Client: What surface does this 66-residue minibinder cover on its target, the heparan-sulfate 6-O-sulfotransferase 1-like protein from Gordionus sp. m RMFG-2023?

Target: MLREPMKRYVSEYNQIRRRGDWAEQFILCEKEVLIVRSTCFGHIQNFSELTLEEFVYCQNQWSNNRMTRHLADMSIIECDKSLSTEQKNHIMLESAKINLQLGLKVFGITEYVPETIYLFEKVLGISFSNKELLKNKESKSEDRIKCLDQDMLIKIAQNNQLDVKLYDFALELFRERLTKFGYNQGMVL

Starting binder: MDLFERLRPEFEPLFRELFGNFFRGDFEDFIEYFKESVDSGEISISESTTPEDVLAEFLAYQLEYH

Modelled complex:
Amino acid sequence: MLREPMKRYVSEYNQIRRRGDWAEQFILCEKEVLIVRSTCFGHIQNFSELTLEEFVYCQNQWSNNRMTRHLADMSIIECDKSLSTEQKNHIMLESAKINLQLGLKVFGITEYVPETIYLFEKVLGISFSNKELLKNKESKSEDRIKCLDQDMLIKIAQNNQLDVKLYDFALELFRERLTKFGYNQGMVL
Amino acid sequence: MDLFERLRPEFEPLFRELFGNFFRGDFEDFIEYFKESVDSGEISISESTTPEDVLAEFLAYQLEYH
């Protein structure tokens, strides 16, 4: 499932505060494990005290571009010490796009639940018996985004530039697949 | 062998098809969540639970934690 990058980022912030956990990633490099985590929050002993400002203004924040990082071949990118940041970003985004298009049989988009259900049923040849489980619930991330000032929104978008590009690619691909599988309910992306 | 361990071989092929190259990581993350939720009683399973039912729980998981 992919999600609009601003909503996804704020949702991850809220999850980290609620759980008190920080997401780590383990990357295998030359049979050694590389642990990747954000370095800005070493002073925080209780993550419920983490402010959105502190979260957003950490430059090496691992939650930045999370969808791209999740889909990309991160071992190829992070284990090659010769890559510049610009090279890493380019390879990461292209790897994520290829894997989204060719690596997954089907994917969904959180903002389009009925279309996601339709596509899963058609691509996988299944029928969901309990669609009530999948009904949209009001998102706190959308409410928080509406209350943020413009400087914060700009910074969040800057932190997630790869995810913005990935999401735009995913929307176009999703629309094409819906058309391919006969979806005709007037979806506007 | 508990009910979860009996059902896993029945629904795992659907998830292997779905995830492709990402099967190991994304599947194991969901399985930890799902097993904990079954053990806590937040999710109910039975002998009649289908692979489609498990996939619906996966999508609901994604919507909640996305």
């Amino acid at each position: 499932m992919l999600r609009e990058p601003m909503k996804r980022y704020v949702s991850e912030y809220n999850q980290i505060r609620r759980r008190g956990d920080w997401a780590e990633q383990f990357i295998l490099c030359e049979k050694e494990v590389l642990i990747v985590r954000s370095t800005c929050f070493g002073h925080i002993q209780n993550f419920s005290e983490l402010t959105l400002e502190e979260f957003v203004y950490c430059q090496n924040q691992w939650s930045n571009n999370r969808m791209t990082r999740h889909l990309a071949d991160m071992s190829i990118i992070e284990c090659d010490k010769s890559l510049s940041t610009e090279q890493k970003n380019h390879i990461m985004l292209e790897s994520a796009k290829i894997n989204l298009q060719l690596g997954l049989k089907v994917f969904g988009i959180t903002e389009y639940v009925p279309e996601t259900i339709y596509l899963f049923e058609k691509v996988l040849g299944i029928s969901f018996s309990n669609k009530e489980l999948l009904k949209n619930k009001e998102s706190k991330s959308e409410d928080r985004i509406k209350c943020l000032d413009q400087d914060m929104l700009i910074k969040i978008a800057q932190n997630n530039q790869l995810d913005v590009k990935l999401y735009d690619f995913a929307l176009e691909l999703f629309r094409e697949r819906l058309t391919k599988f006969g979806y005709n309910q007037g979806m506007v992306l | 062998m508990d009910l979860f361990e009996r059902l896993r071989p029945e629904f795992e092929p659907l998830f292997r098809e779905l995830f492709g190259n990402f099967f190991r990581g994304d599947f194991e993350d969901f399985i930890e969540y799902f097993k904990e939720s079954v053990d806590s009683g937040e999710i109910s399973i039975s002998e009649s639970t289908t692979p489609e039912d498990v996939l619906a729980e996966f999508l609901a998981y994604q919507l909640e934690y996305h």

Consultant: It covers a largely hydrophobic patch of helices and loops, including the target's Leu71, Leu104, Phe120, Phe128 and Leu134, with polar residues around it. All structures and outcomes here are computed estimates, not measurements.

Client: In the first trial, binder Leu59 packs against target Met1, Phe120, Phe128 and Leu134, and Gln62 hydrogen-bonds to that methionine's backbone. Do Leu59 to Asp and Gln62 to Ser leave affinity intact?

Consultant: No, predicted affinity drops sharply, and no reliable pose emerges. Burying a carboxylate among hydrophobic side chains is probably costly, though serine may contribute.

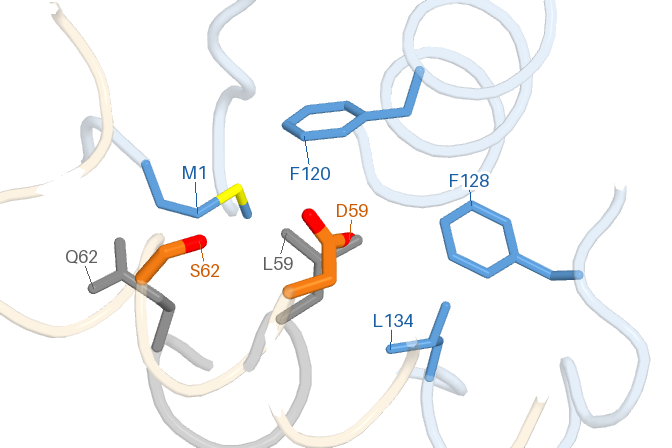
Leu59 to Asp and Gln62 to Ser, overlaid on the earlier pose near target Met1 and Phe120, with old side chains gray, new ones orange and target residues blue. In every panel, a dashed line is a polar contact in that particular model; the text goes by what most predictions agree on, which may be fewer bonds.

Client: Binder Glu52 rests on target Ile126, and Leu55 on target Phe128. Do Glu52 to Ala and Leu55 to Phe weaken or strengthen the grip?

Consultant: They greatly weaken the predicted grip, leaving the binder's placement uncertain. Alanine may give up packing, or the rigid ring may fit poorly.

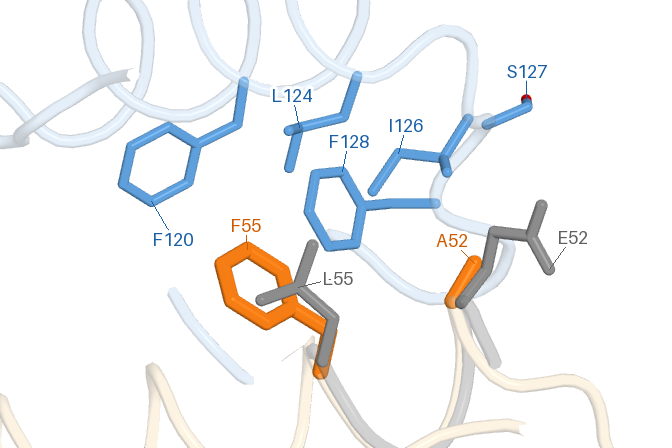
Leu55 to Phe and Glu52 to Ala beside target Ile126 and Phe128.

Client: Binder Asn21 grazes target Gly103, while Phe22 lies against target Leu71, Asn99, Gly103 and Leu104. Is combining Asn21 to Leu, Phe22 to Tyr and Leu59 to Arg neutral?

Consultant: No, it is predicted to be very detrimental, with no dependable pose. Position 59's hydrophobic surroundings may reject either charge, although no mutation is isolated.

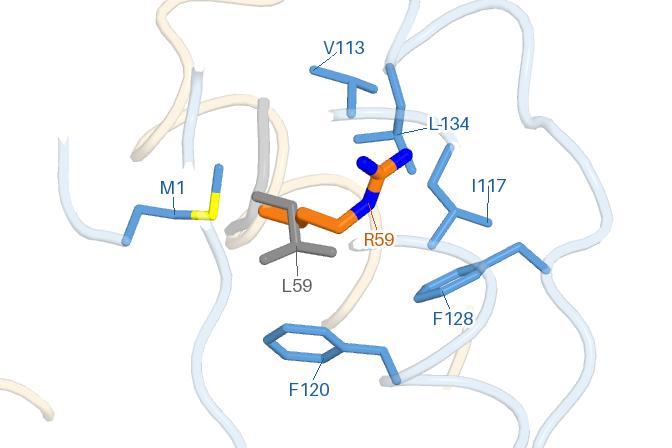
Leu59 to Arg, overlaid on the earlier pose near target Phe120, Phe128 and Leu134.

Client: Binder Ala56 also sits on target Phe128. What happens with Phe22 to Leu, Ala56 to Leu and Leu59 to Asp?

Consultant: Predicted binding gets much weaker, and the docking is unresolved. The buried aspartate is again suspect, as is losing the broad ring at 22.

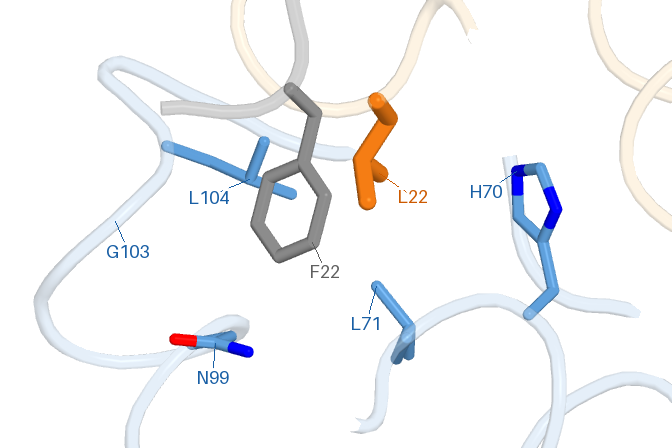
Phe22 to Leu beside target Leu71, Asn99 and Leu104.

Client: What is the net effect of Phe22 to Leu, Leu55 to Ala and Leu59 to Ser, at those same hydrophobic contacts?

Consultant: A large predicted loss, without a trustworthy pose. Each side chain shrinks, so the binder plausibly loses packing without any charge being buried.

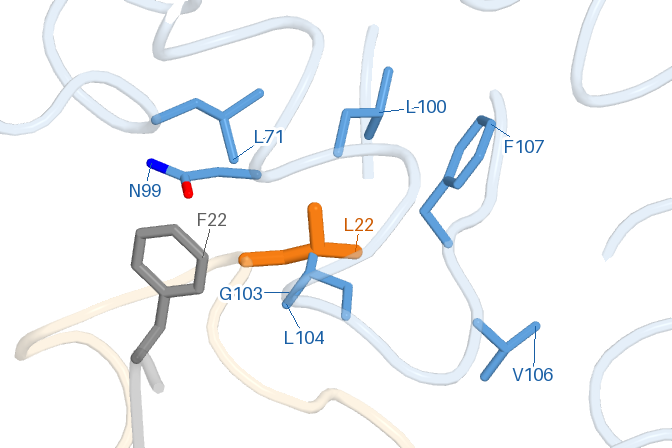
Phe22 to Leu, overlaid on the earlier pose near target Leu71 and Leu104.

Client: Binder Gly20 only brushes target Gly103. Would Gly20 to Ala, with Leu55 to Trp against target Phe128, improve our hit?

Consultant: No, it is a major predicted setback with no settled pose. Tryptophan may be too bulky, or the loop may need glycine's flexibility.

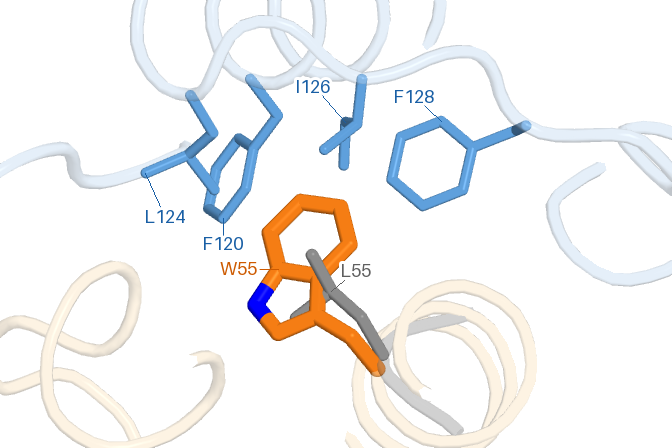
Leu55 to Trp, overlaid on the earlier pose near target Phe120 and Phe128.

Client: Binder Glu17 forms a salt bridge with target Lys105. Does affinity survive Glu17 to Met plus Asn21 to Glu, beside target Gly103?

Consultant: No, predicted affinity drops, and the pose is uncertain. Methionine cannot pair with lysine's charge, which may explain it. The starting design remains the running best.

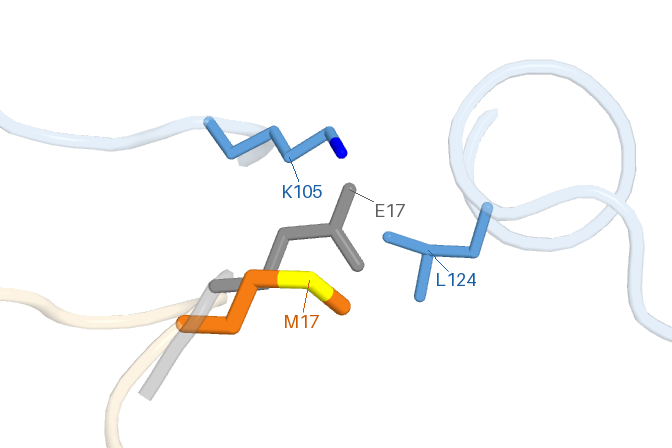
Glu17 to Met near target Lys105 and Leu124.

Client: Binder Tyr65 skims target Gln15 and Arg18, and His66's backbone hydrogen-bonds to target Arg3 and Ser11. Do Tyr65 to Thr, His66 to Val and the loop mutation Gly20 to Thr loosen or tighten the grip?

Consultant: They loosen it in the predictions, and no convincing pose appears. These beta-branched residues could constrain the loop or unsettle the helix end.

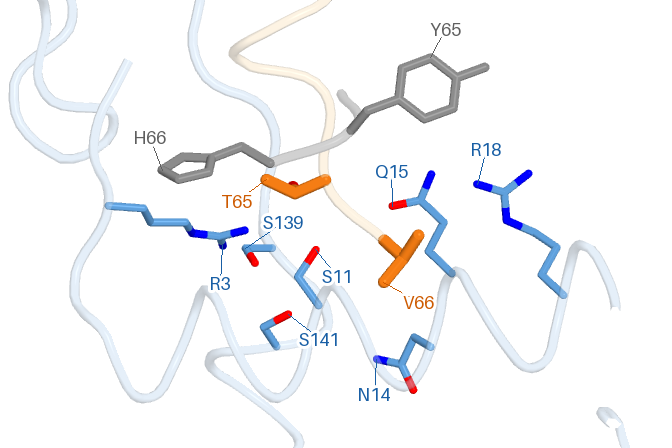
His66 to Val and Tyr65 to Thr, overlaid on the earlier pose near target Arg3, Ser11 and Gln15.

Client: Binder Gly25 has no steady contact, Leu59 occupies its hydrophobic site, and Leu63 touches target Met1, Thr110, Val113 and Leu134. Are Gly25 to Glu, Leu59 to Met and Leu63 to Ile neutral together?

Consultant: No, they are predicted to be highly beneficial, and this becomes the running best. Met59 packs against target Phe120 and Leu134. Ile63 trades target Leu134 for Lys137 and hydrogen-bonds through its backbone to target Arg3. Glu25 just grazes target Glu24 and His70, while binder Phe19 gains target Leu104 and Phe120. Reshaping the contact while keeping it hydrophobic may seat the binder better, but the credit belongs to the set.

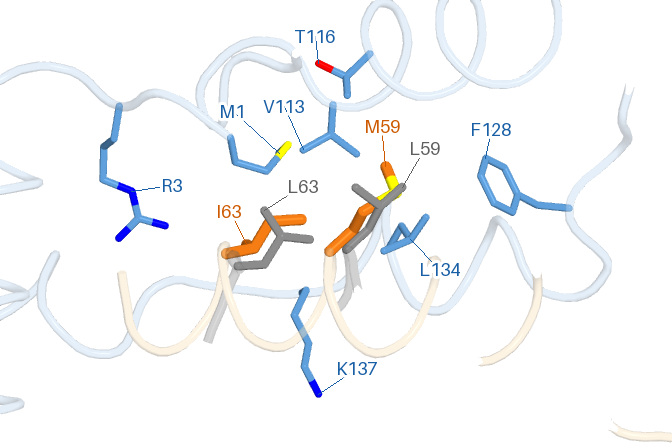
Leu63 to Ile and Leu59 to Met near target Met1, Val113 and Leu134.

Client: Now binder Leu18 contacts target Lys105 and Leu124, Phe22 holds its site, and Phe23 meets target His70, Leu71 and Leu104. What happens with Leu18 to Asn, Phe22 to Lys and Phe23 to Tyr?

Consultant: Computed binding gets far weaker. Asn18 keeps target Leu124 but loses Lys105, Lys22 only skims target His70 and Ala72, and Tyr23 has no steady partner. More polar side chains apparently suit this leucine-rich patch poorly.

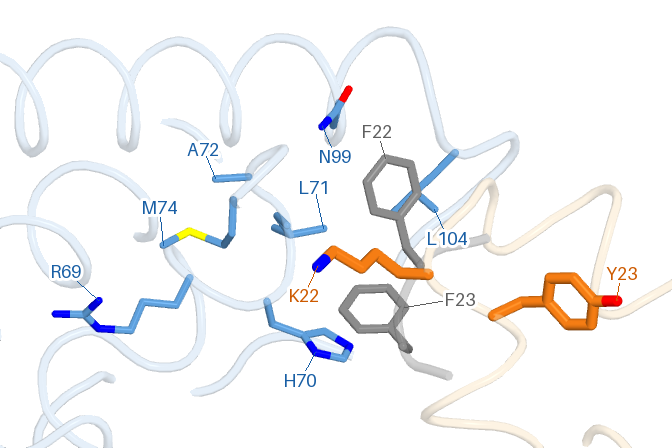
Phe22 to Lys and Phe23 to Tyr near target His70, Leu71 and Leu104.

Client: Binder Phe15 makes no steady contact, and Ala56 sits on target Phe128. What is the net effect of Phe15 to His and Ala56 to Leu?

Consultant: Essentially none is predicted, so the running best stays. His15 also lacks a partner. Leu56 adds target Asn130, Leu133 and Leu134, but binder Glu64 loses target Lys140, perhaps offsetting that packing.

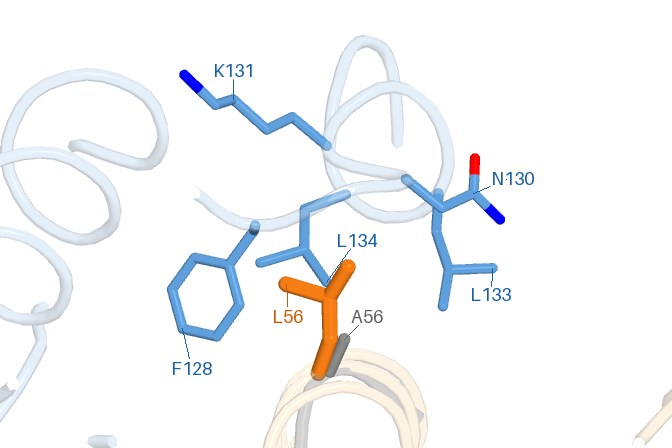
Ala56 to Leu beside target Phe128, Leu133 and Leu134.

Client: Binder Phe19 packs against target Leu104 and Phe120, Phe23 lies nearby, and Glu32 pairs with target Arg19. Would Phe19 to Arg, Phe23 to Tyr and Glu32 to Asp improve our hit?

Consultant: No, that is a predicted setback. The binder's new arginine hardly reaches target Leu104, Tyr23 shifts toward target Trp22 and Arg66 while keeping His70, and the shorter Asp32 loses the salt bridge. Both lost packing and lost charge pairing probably matter.

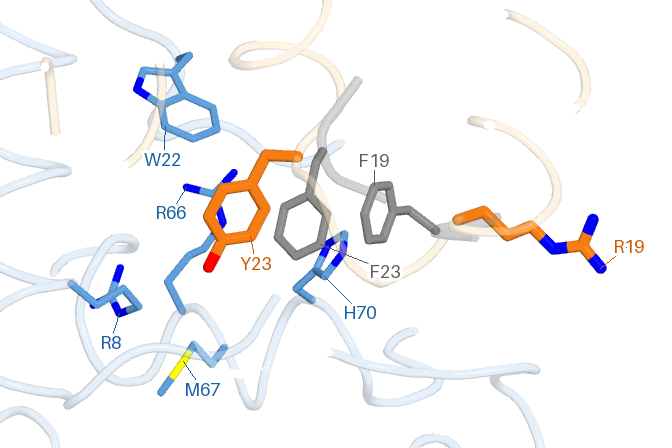
Phe23 to Tyr and Phe19 to Arg near target Trp22, Arg66 and His70, with the old binder overlaid on the new pose.

Client: Binder Leu55 touches target Phe120 and Phe128, and Glu64 forms salt bridges with target Lys137 and Lys140. Do Leu55 to Met and Glu64 to Pro preserve affinity?

Consultant: No, modelled affinity falls. Met55 merely brushes target Phe120 and Leu124, and Pro64 lies against target Arg3 and Thr110. Proline removes the charge and may distort the helix, while methionine seems to fill leucine's space less well.

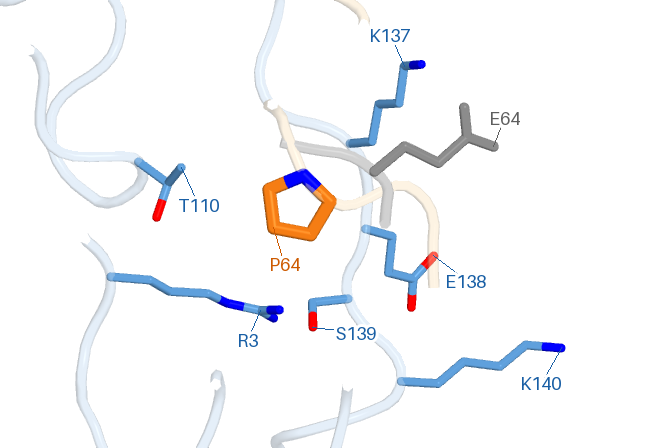
Glu64 to Pro near target Arg3, Lys137 and Lys140.

Client: Binder Glu32 pairs with target Arg19, Ala60 touches target Leu133 and Lys137, and Ile63 nestles by target Met1 and Val113. Do Glu32 to Ser, Ala60 to Trp and Ile63 to Tyr weaken or strengthen the grip?

Consultant: They severely weaken the predicted grip, leaving no credible pose. The large rings may crowd the helix off the target, and serine cannot keep the salt bridge.

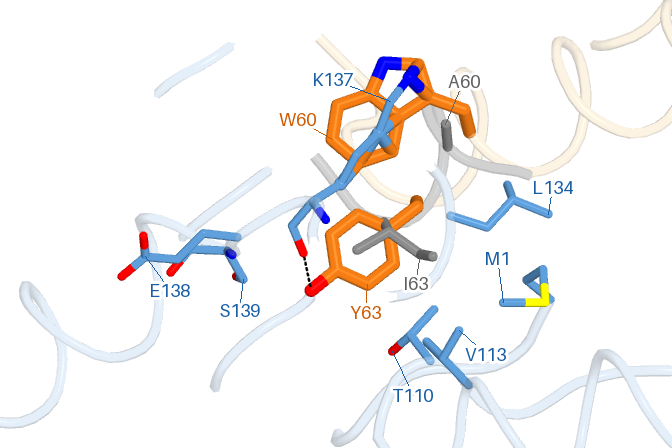
Ile63 to Tyr and Ala60 to Trp near target Val113, Leu134 and Lys137.

Client: Neither binder Pro9, in the first helix, nor Ser44, in a loop, steadily touches the target. Are Pro9 to Ile and Ser44 to Pro neutral?

Consultant: No, they are predicted to be beneficial, and both are kept. Neither gains a contact, and binder His66 loses its hydrogen bond to target Ser11, so contacts do not explain the gain. A more regular helix or stiffer loop might steady the fold.

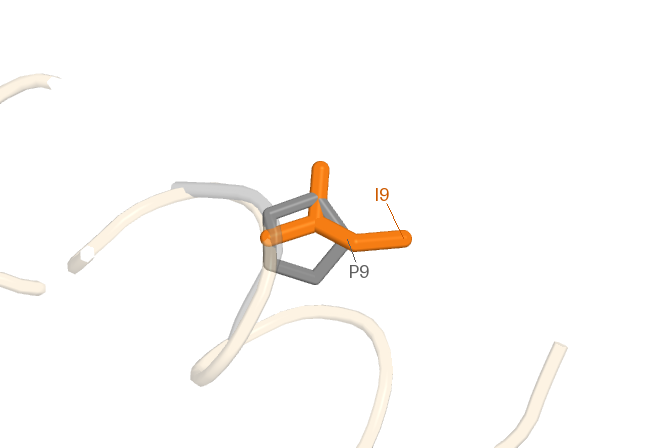
Pro9 to Ile, with no target residue close enough to draw.

Client: Which design is best overall?

Consultant: That last one, with a confidently modelled interface and far better predicted binding than the start. It carries Pro9 to Ile, Gly25 to Glu, Ser44 to Pro, Leu59 to Met and Leu63 to Ile.

Final binder: MDLFERLRIEFEPLFRELFGNFFREDFEDFIEYFKESVDSGEIPISESTTPEDVLAEFMAYQIEYH

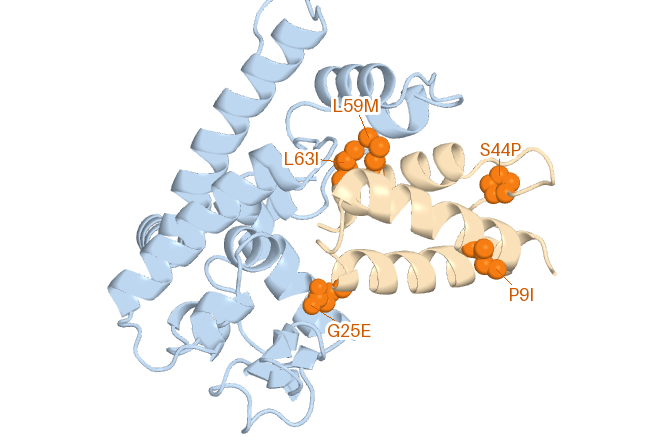
The final complex, with the target pale blue, the binder pale orange and side chains that differ from the start as orange spheres.

Client: What does this target want from a binder?

Consultant: The predictions favor two hydrophobic clusters. Binder Leu18 and phenylalanines 19, 22 and 23 cover the region around target Leu71, Leu104 and Leu124. Aliphatic Leu55, Met59 and Ile63 run across target Phe128, Phe120, Leu134 and Val113, with a small residue at 60 and room for alanine or leucine at 56. Around these, acidic binder residues meet the target's positive charges: Glu17 with Lys105, Asp29 and Glu32 with Arg19, and Glu64 with Lys137 and Lys140.

The predictions disfavor charged or polar replacements in either cluster, aromatic rings at 55, 60 or 63, proline at 64 and replacing Gly20. Because mutations always come in groups here, each single-position preference remains an inference.